The type III secretion chaperone LcrH/SycD of Gammaproteobacteria posed a problem of mixed chemistry. Its largely helical site set aliphatic and aromatic side chains beside amides and charged groups, so a binder had to cover nonpolar surface while accommodating polar neighbors.

Target sequence: MIIANINQEVSLAQLIAIIEQALTQPQTQPQQNISSEILNATYQQAVDAYQQLQLSPALTAFTYLVMYQPCERKYLIGLASTLHALEQYQYALVFYGYASLLDARDAGVTFRIAQCYLAIEQTSEAIDALQTSIEQSFIAPVQPDIRRLAQALLDEIL

Starting minibinder, 65 residues: MNKNGKSDKEELEEFYKELEGKEDVSPEEAKELGKERMLKLIAAKMNAGSIVKFALYFTKKFVLK

A model of the two together, with the target as the first chain:
Amino acid sequence: MIIANINQEVSLAQLIAIIEQALTQPQTQPQQNISSEILNATYQQAVDAYQQLQLSPALTAFTYLVMYQPCERKYLIGLASTLHALEQYQYALVFYGYASLLDARDAGVTFRIAQCYLAIEQTSEAIDALQTSIEQSFIAPVQPDIRRLAQALLDEIL
Amino acid sequence: MNKNGKSDKEELEEFYKELEGKEDVSPEEAKELGKERMLKLIAAKMNAGSIVKFALYFTKKFVLK
């Protein structure tokens, strides 16, 4: 990690507030003084940590990425996925929601939203999200693997 | 939550439609620029708990049909 300002002990509520504030402020030149090469390397390290289930390092790295590029969809998905794996479902839903607005054709993000709704026992919302994910999966480029997962989960609930 | 006499949904839908009409940039650049502005508008106007519900509503109304 090139910039060591991220505190791993920051509460999730403070993290959400910081990111929402970054989303609502005009971007300034200081927010972009980090090279794209550093951000790309940090992203790869975050993905690797997530895949190895090193979720605290992954959370730290994705939080850093979102703070510098708050409208970068892949960083938002990485943050949401890490929160999801940490069983922080309500926070994961916030960042999946932002990612969904940035690409409303992505059936995979909508499927993850449904999983979060099920985990917090909001079954009617989960069913709605699963049906939406299935419909999205028919939009080019089609997403047949997501369609099968969403249909299987929907069949299990119904 | 809306101070302009419009619902938050109406304001965001008008914003998205306006961005689709910009022809001075490529369609991909226009959509990327508009998505960033839309996300910032949503973050400023909606509480965190409403974001996901609006995203699914938007998908069903404007993307699926």
């Amino acid at each position: 990690m090139i910039i060591a300002n991220i505190n791993q002990e920051v509460s999730l509520a403070q993290l959400i507030a910081i990111i929402e504030q970054a989303l609502t402020q005009p971007q300034t030149q200081p927010q972009q003084n980090i090279s794209s090469e550093i951000l790309n390397a940090t992203y790869q390290q975050a993905v690797d940590a997530y895949q190895q289930l090193q979720l605290s390092p992954a959370l730290t790295a994705f939080t850093y990425l979102v703070m510098y590029q708050p409208c970068e969809r892949k960083y938002l998905i990485g943050l949401a996925s890490t929160l999801h794996a940490l069983e922080q479902y309500q926070y994961a839903l916030v960042f999946y929601g932002y990612a969904s607005l940035l690409d409303a054709r992505d059936a995979g993000v909508t499927f993850r939203i449904a999983q979060c709704y099920l985990a917090i026992e909001q079954t009617s919302e989960a069913i709605d999200a699963l049906q939406t994910s299935i419909e999205q999966s028919f939009i080019a480029p089609v997403q047949p693997d997501i369609r099968r997962l969403a249909q299987a989960l929907l069949d299990e609930i119904l | 939550m809306n101070k302009n006499g419009k619902s938050d949904k109406e304001e965001l839908e008008e914003f998205y439609k306006e961005l689709e009409g910009k022809e001075d940039v490529s369609p991909e650049e226009a959509k990327e620029l508009g998505k960033e502005r839309m996300l910032k508008l949503i973050a400023a106007k909606m509480n965190a708990g409403s974001i996901v519900k609006f995203a699914l509503y938007f998908t069903k109304k404007f993307v699926l049909k």

All structures and outcomes here were computed from models of the interface, not measured. Each variant was made from the parent, the best design up to that point, and only improvements were carried forward.

## Variant 1: P27D

P27, in binder helix 2, had no stable contact with the target. After P27D, predicted affinity was higher, and the variant became the parent. D27 made no stable contact either, so the contacts left the gain unexplained.

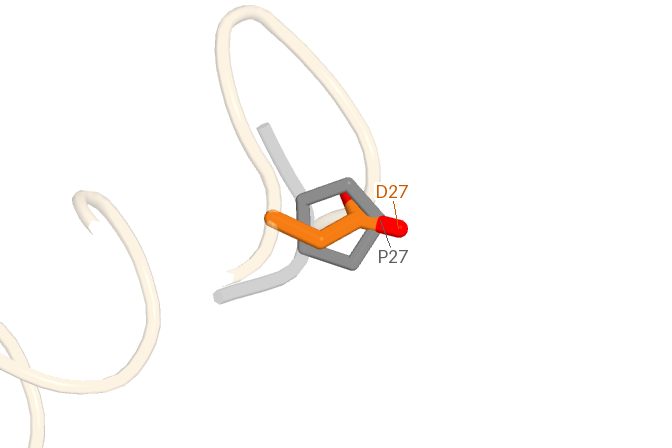
P27D, with the old side chain gray and the new orange; target residues, blue in other close-ups, were too distant to draw. The close-ups each come from a single predicted structure, whose polar contacts are dashed; the text follows the consensus of the predictions, so the two can differ.

## Variant 2: G49D

G49, in binder helix 3, also lacked a steady partner. G49D appeared to improve predicted binding greatly and was kept. D49 lay near the like charge of target E125, hardly an obvious advantage, but binder D27 now formed a salt bridge with target R105. Replacing flexible glycine may have steadied the helix and adjusted the binder's seating.

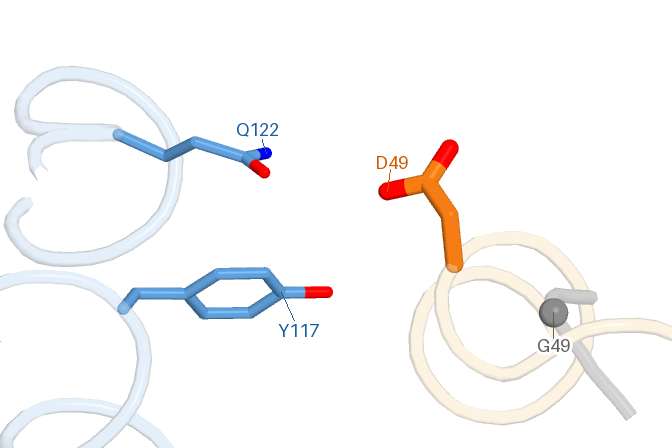
G49D beside target Y117 and Q122.

## Variant 3: A55P

A55, in binder helix 3, rested against target G97 and L101. The predicted outcome of A55P was a large loss of affinity. The binder could no longer be placed reliably. Proline, which lacks a backbone amide hydrogen, probably distorted the helix where it fitted closely against the target.

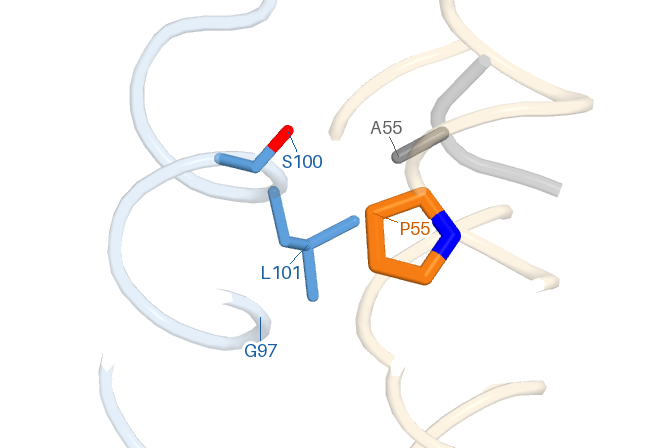
A55P with target G97, S100 and L101.

## Variant 4: D8N

D8, in binder helix 1, made no lasting target contact. Modelled engagement by the D8N variant waned. N8 had no target partner either, but the binder lost its salt bridge to target R105 and some packing against target L101 and L102. Any effect of removing the charge was presumably indirect.

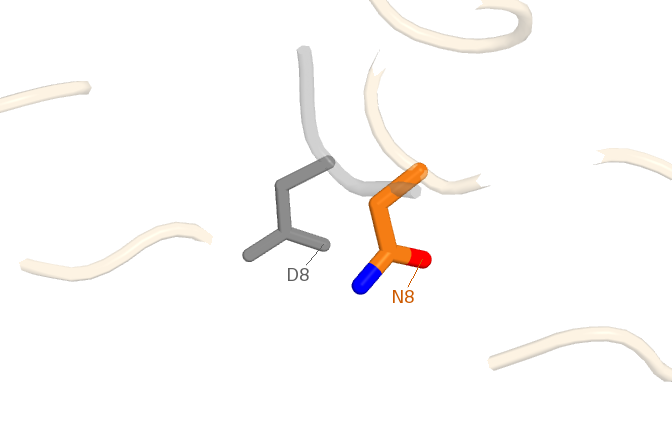
D8N, with the old binder laid onto the new pose and no target residue near enough to draw.

## Variant 5: L64K

L64, in binder helix 3, lay against target E135 and Q136. Predicted binding by the L64K variant trailed that of the parent. K64 found no steady partner despite the nearby glutamate, suggesting that this spot favored nonpolar packing over an added positive charge.

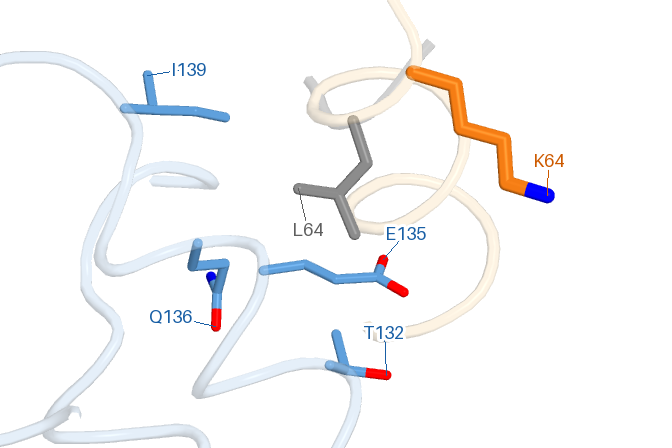
L64K with target T132, E135, Q136 and I139.

## Variant 6: S26T+L39E+F54L

In the binder, loop residue S26 had no regular target contact, L39 in helix 2 grazed target C71, and F54 in helix 3 leaned on target L101. The modelled interface after S26T+L39E+F54L was plausibly less stable. T26 and E39 behaved like their predecessors, whereas binder positions 54 and 38 both lost contact with target L101. Uncovering that leucine was a possible cause, though this variant alone could not apportion blame.

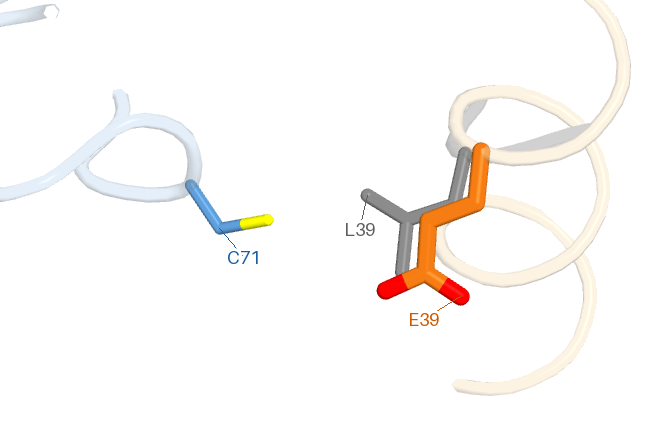
L39E beside target C71.

## Variant 7: F54L

Here only binder F54, whose ring lay on target L101, was replaced. After F54L, predicted affinity was much lower. Binder L54 and M38 again failed to hold target L101, suggesting that leucine lacked the ring's reach and breadth. The contacts did not explain why the triple substitution had cost less.

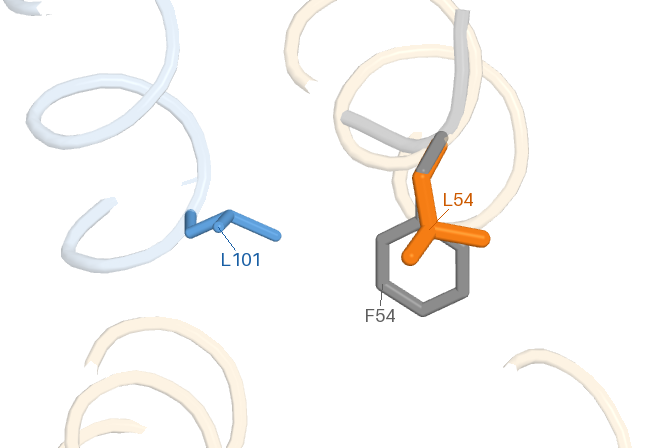
F54L beside target L101.

## Variant 8: R37M+L41A+A48Y

In binder helix 2, R37 had no steady partner and L41 skimmed target L101; in helix 3, A48 just reached target Q90, L93 and V94. R37M+L41A+A48Y appeared to improve predicted binding, and all three substitutions entered the parent. Y48 settled against target Q90, L93, Y117, I120 and Q122, hydrogen bonding to the last. Binder M37 brushed target L101, and A41 stood clear. Tyrosine's ring and hydroxyl plausibly suited that mixed patch, although its contribution was not isolated.

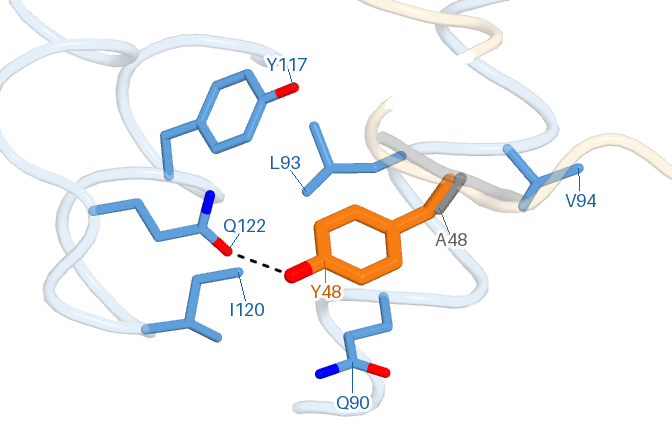
A48Y among target Q90, L93, V94, Y117, I120 and Q122.

## Variant 9: V63I

V63, late in binder helix 3, contacted target loop residues A104 and R105. For V63I, the prediction was essentially no change in affinity, and valine stayed. I63 kept the same partners, so its extra carbon apparently added little.

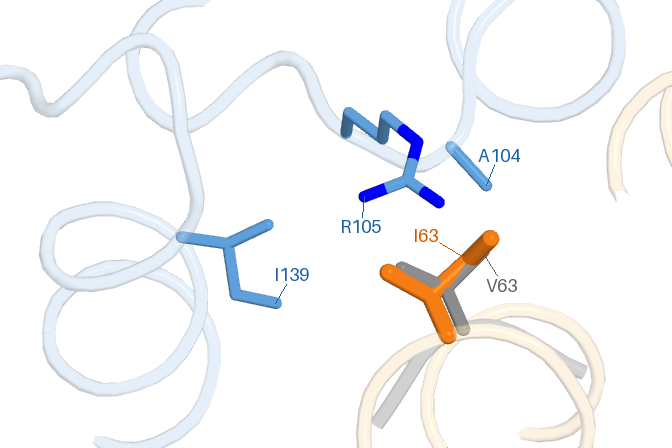
V63I with target A104, R105 and I139.

## Variant 10: D49R

Binder D49 by now hydrogen bonded to target Y117 and Q122, still close to target E125. Modelled engagement by the D49R variant persisted about unchanged, and aspartate stayed. R49 formed a salt bridge with target E125 and kept the bond to Q122 but lost that to Y117. The gain may have been offset by this loss and by reduced packing elsewhere.

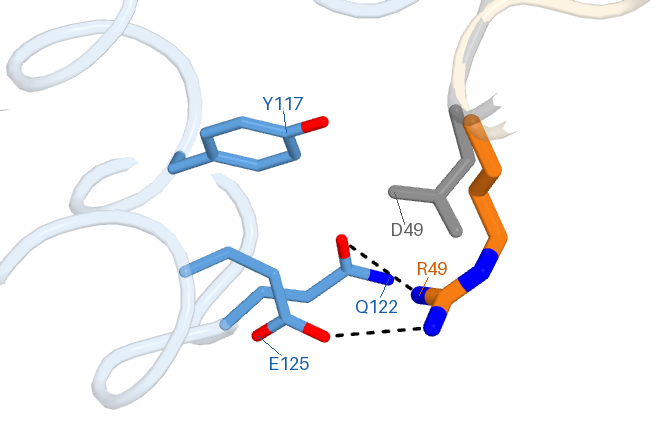
D49R with target Y117, Q122 and E125.

## Variant 11: K31Q

K31, in binder helix 2, made glancing contact with target L102. Predicted binding by the K31Q variant resembled that of the parent, which was retained. Q31 touched the same leucine just as lightly, suggesting that charge mattered little here.

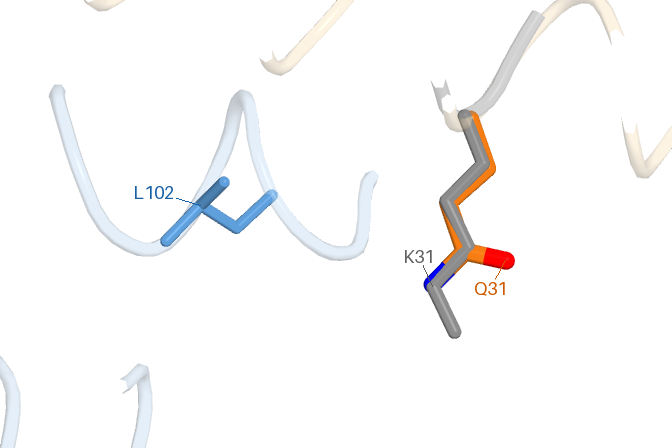
K31Q beside target L102.

## Variant 12: I51F

I51, in binder helix 3, nestled against target G97 and Y98. The computed interface after I51F was plausibly less stable. F51 kept those partners and added target L101, but binder M38, K45 and Y48 lost packing against target C71, T24 and Q122, respectively. The bulkier ring may have fitted poorly and shifted the binder.

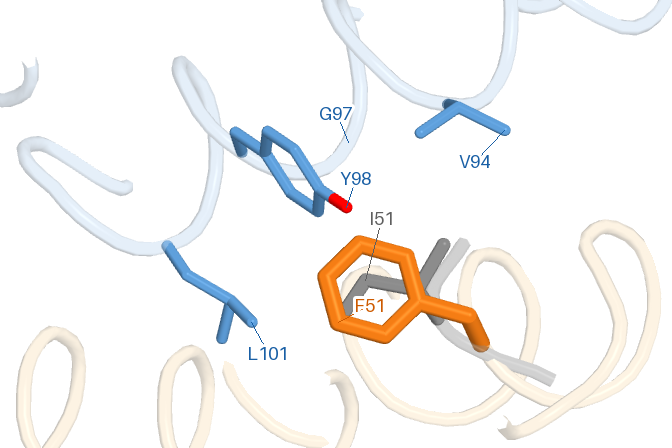
I51F with target V94, G97, Y98 and L101.

## Variant 13: L39Y+A55K+K60R

Binder L39 lay against target C71, A55 against target G97 and L101, and K60, in helix 3, formed a salt bridge with target D128. After L39Y+A55K+K60R, predicted affinity was far lower. Y39 kept its partner, K55 hydrogen bonded to target S100 and T110, and R60 added polar links to target T132 and E135. Binder M38, however, lost target C71 and L101. Lysine may have crowded a space suited to alanine, but no substitution was tested alone.

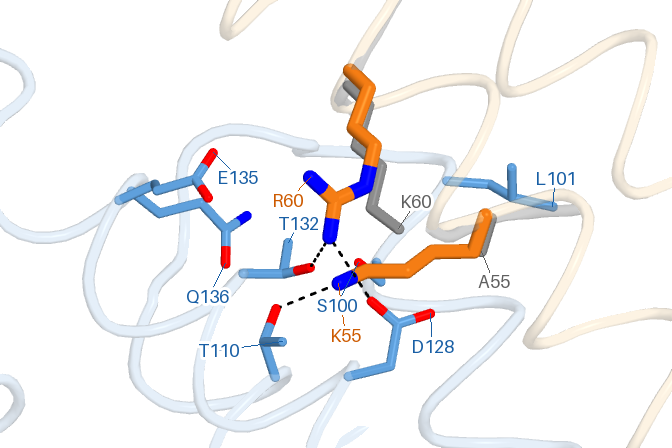
A55K+K60R with target S100, L101, T110, D128, T132, E135 and Q136.

## Variant 14: I51N

Binder I51, seated on target G97 and Y98, was exchanged for a polar residue of similar size. I51N appeared to impair predicted binding severely. N51 still met target Y98 and hydrogen bonded to the backbone of target V94. That bond probably could not repay the cost of burying an amide and giving up isoleucine's nonpolar fit.

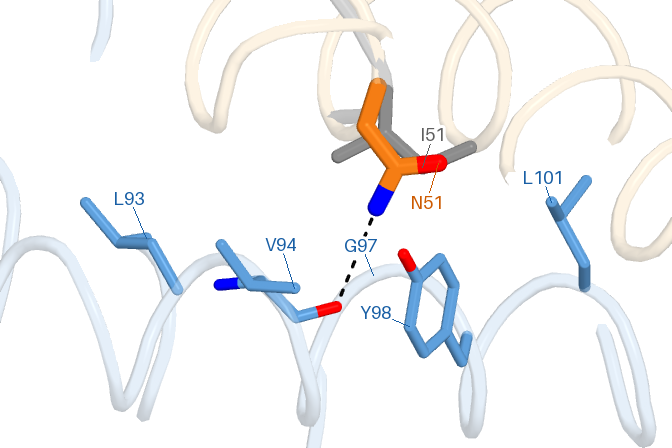
I51N with target L93, V94, G97, Y98 and L101.

## Variant 15: G34Y+I51N+L56H

G34, in binder helix 2, scarcely met target L101; in helix 3, I51 covered target G97 and Y98, and L56 covered target A129. The prediction for G34Y+I51N+L56H was a large loss of affinity. Y34 hydrogen bonded to the backbone of target L101, N51 reached that leucine too, and H56 moved onto target I113 and T132. The salt bridge to target R105 disappeared. I51N, already very damaging alone, could have accounted for the result.

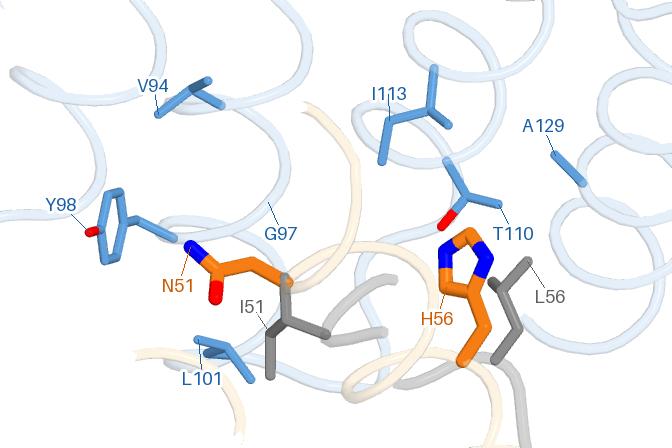
I51N+L56H with target V94, G97, Y98, L101, T110, I113 and A129.

## Variant 16: L56P

L56 met target A129 from the middle of binder helix 3. Modelled engagement by the L56P variant waned sharply. P56 only brushed target D128, and the contacts of binder Y48 rearranged. Proline probably both removed useful nonpolar bulk and disturbed the helix.

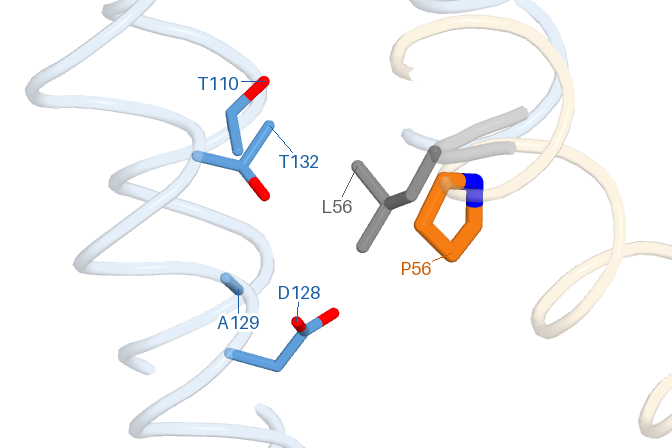
L56P with target T110, D128, A129 and T132.

## What the predictions favored

The best design was variant 8, carrying P27D+R37M+L41A+A48Y+G49D. Its predicted binding far surpassed that of the starting design, and its interface was modelled with confidence.

Final sequence: MNKNGKSDKEELEEFYKELEGKEDVSDEEAKELGKEMMLKAIAAKMNYDSIVKFALYFTKKFVLK

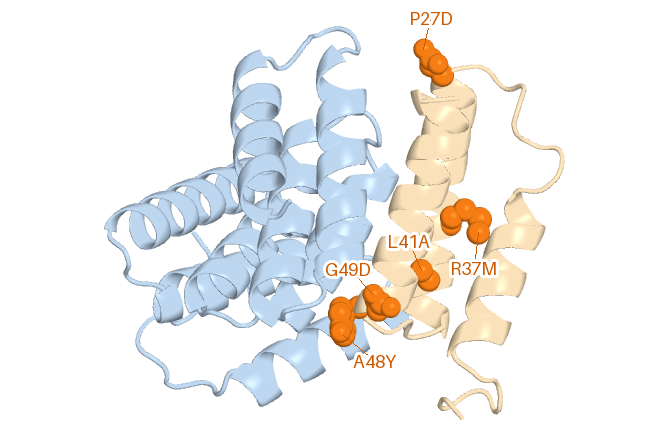
The final complex, with the target pale blue, the binder pale orange and side chains that differed from the start as orange spheres.

The predictions favored a nonpolar face on binder helix 3, laid over target G97, Y98 and L101 and supported by M38 and I42 from binder helix 2. On that face they preferred isoleucine at 51, phenylalanine at 54 and a small, helix-compatible alanine at 55. Binder V52, L56, F58 and L64 extended the packing, and tyrosine at 48 probably suited the mixed patch around target Y117 and Q122.

At the polar margins, they favored aspartate at binder position 27, opposite target R105, and a hydrogen-bonding side chain at 49, where aspartate and arginine performed alike. Binder positions 31 and 63 tolerated modest substitutions. The predictions disfavored proline within helix 3, a bulkier or polar residue at 51, leucine at 54, lysine at 64 and, for unclear reasons, asparagine at 8. New hydrogen bonds and salt bridges did not appear to compensate for disturbing the nonpolar center.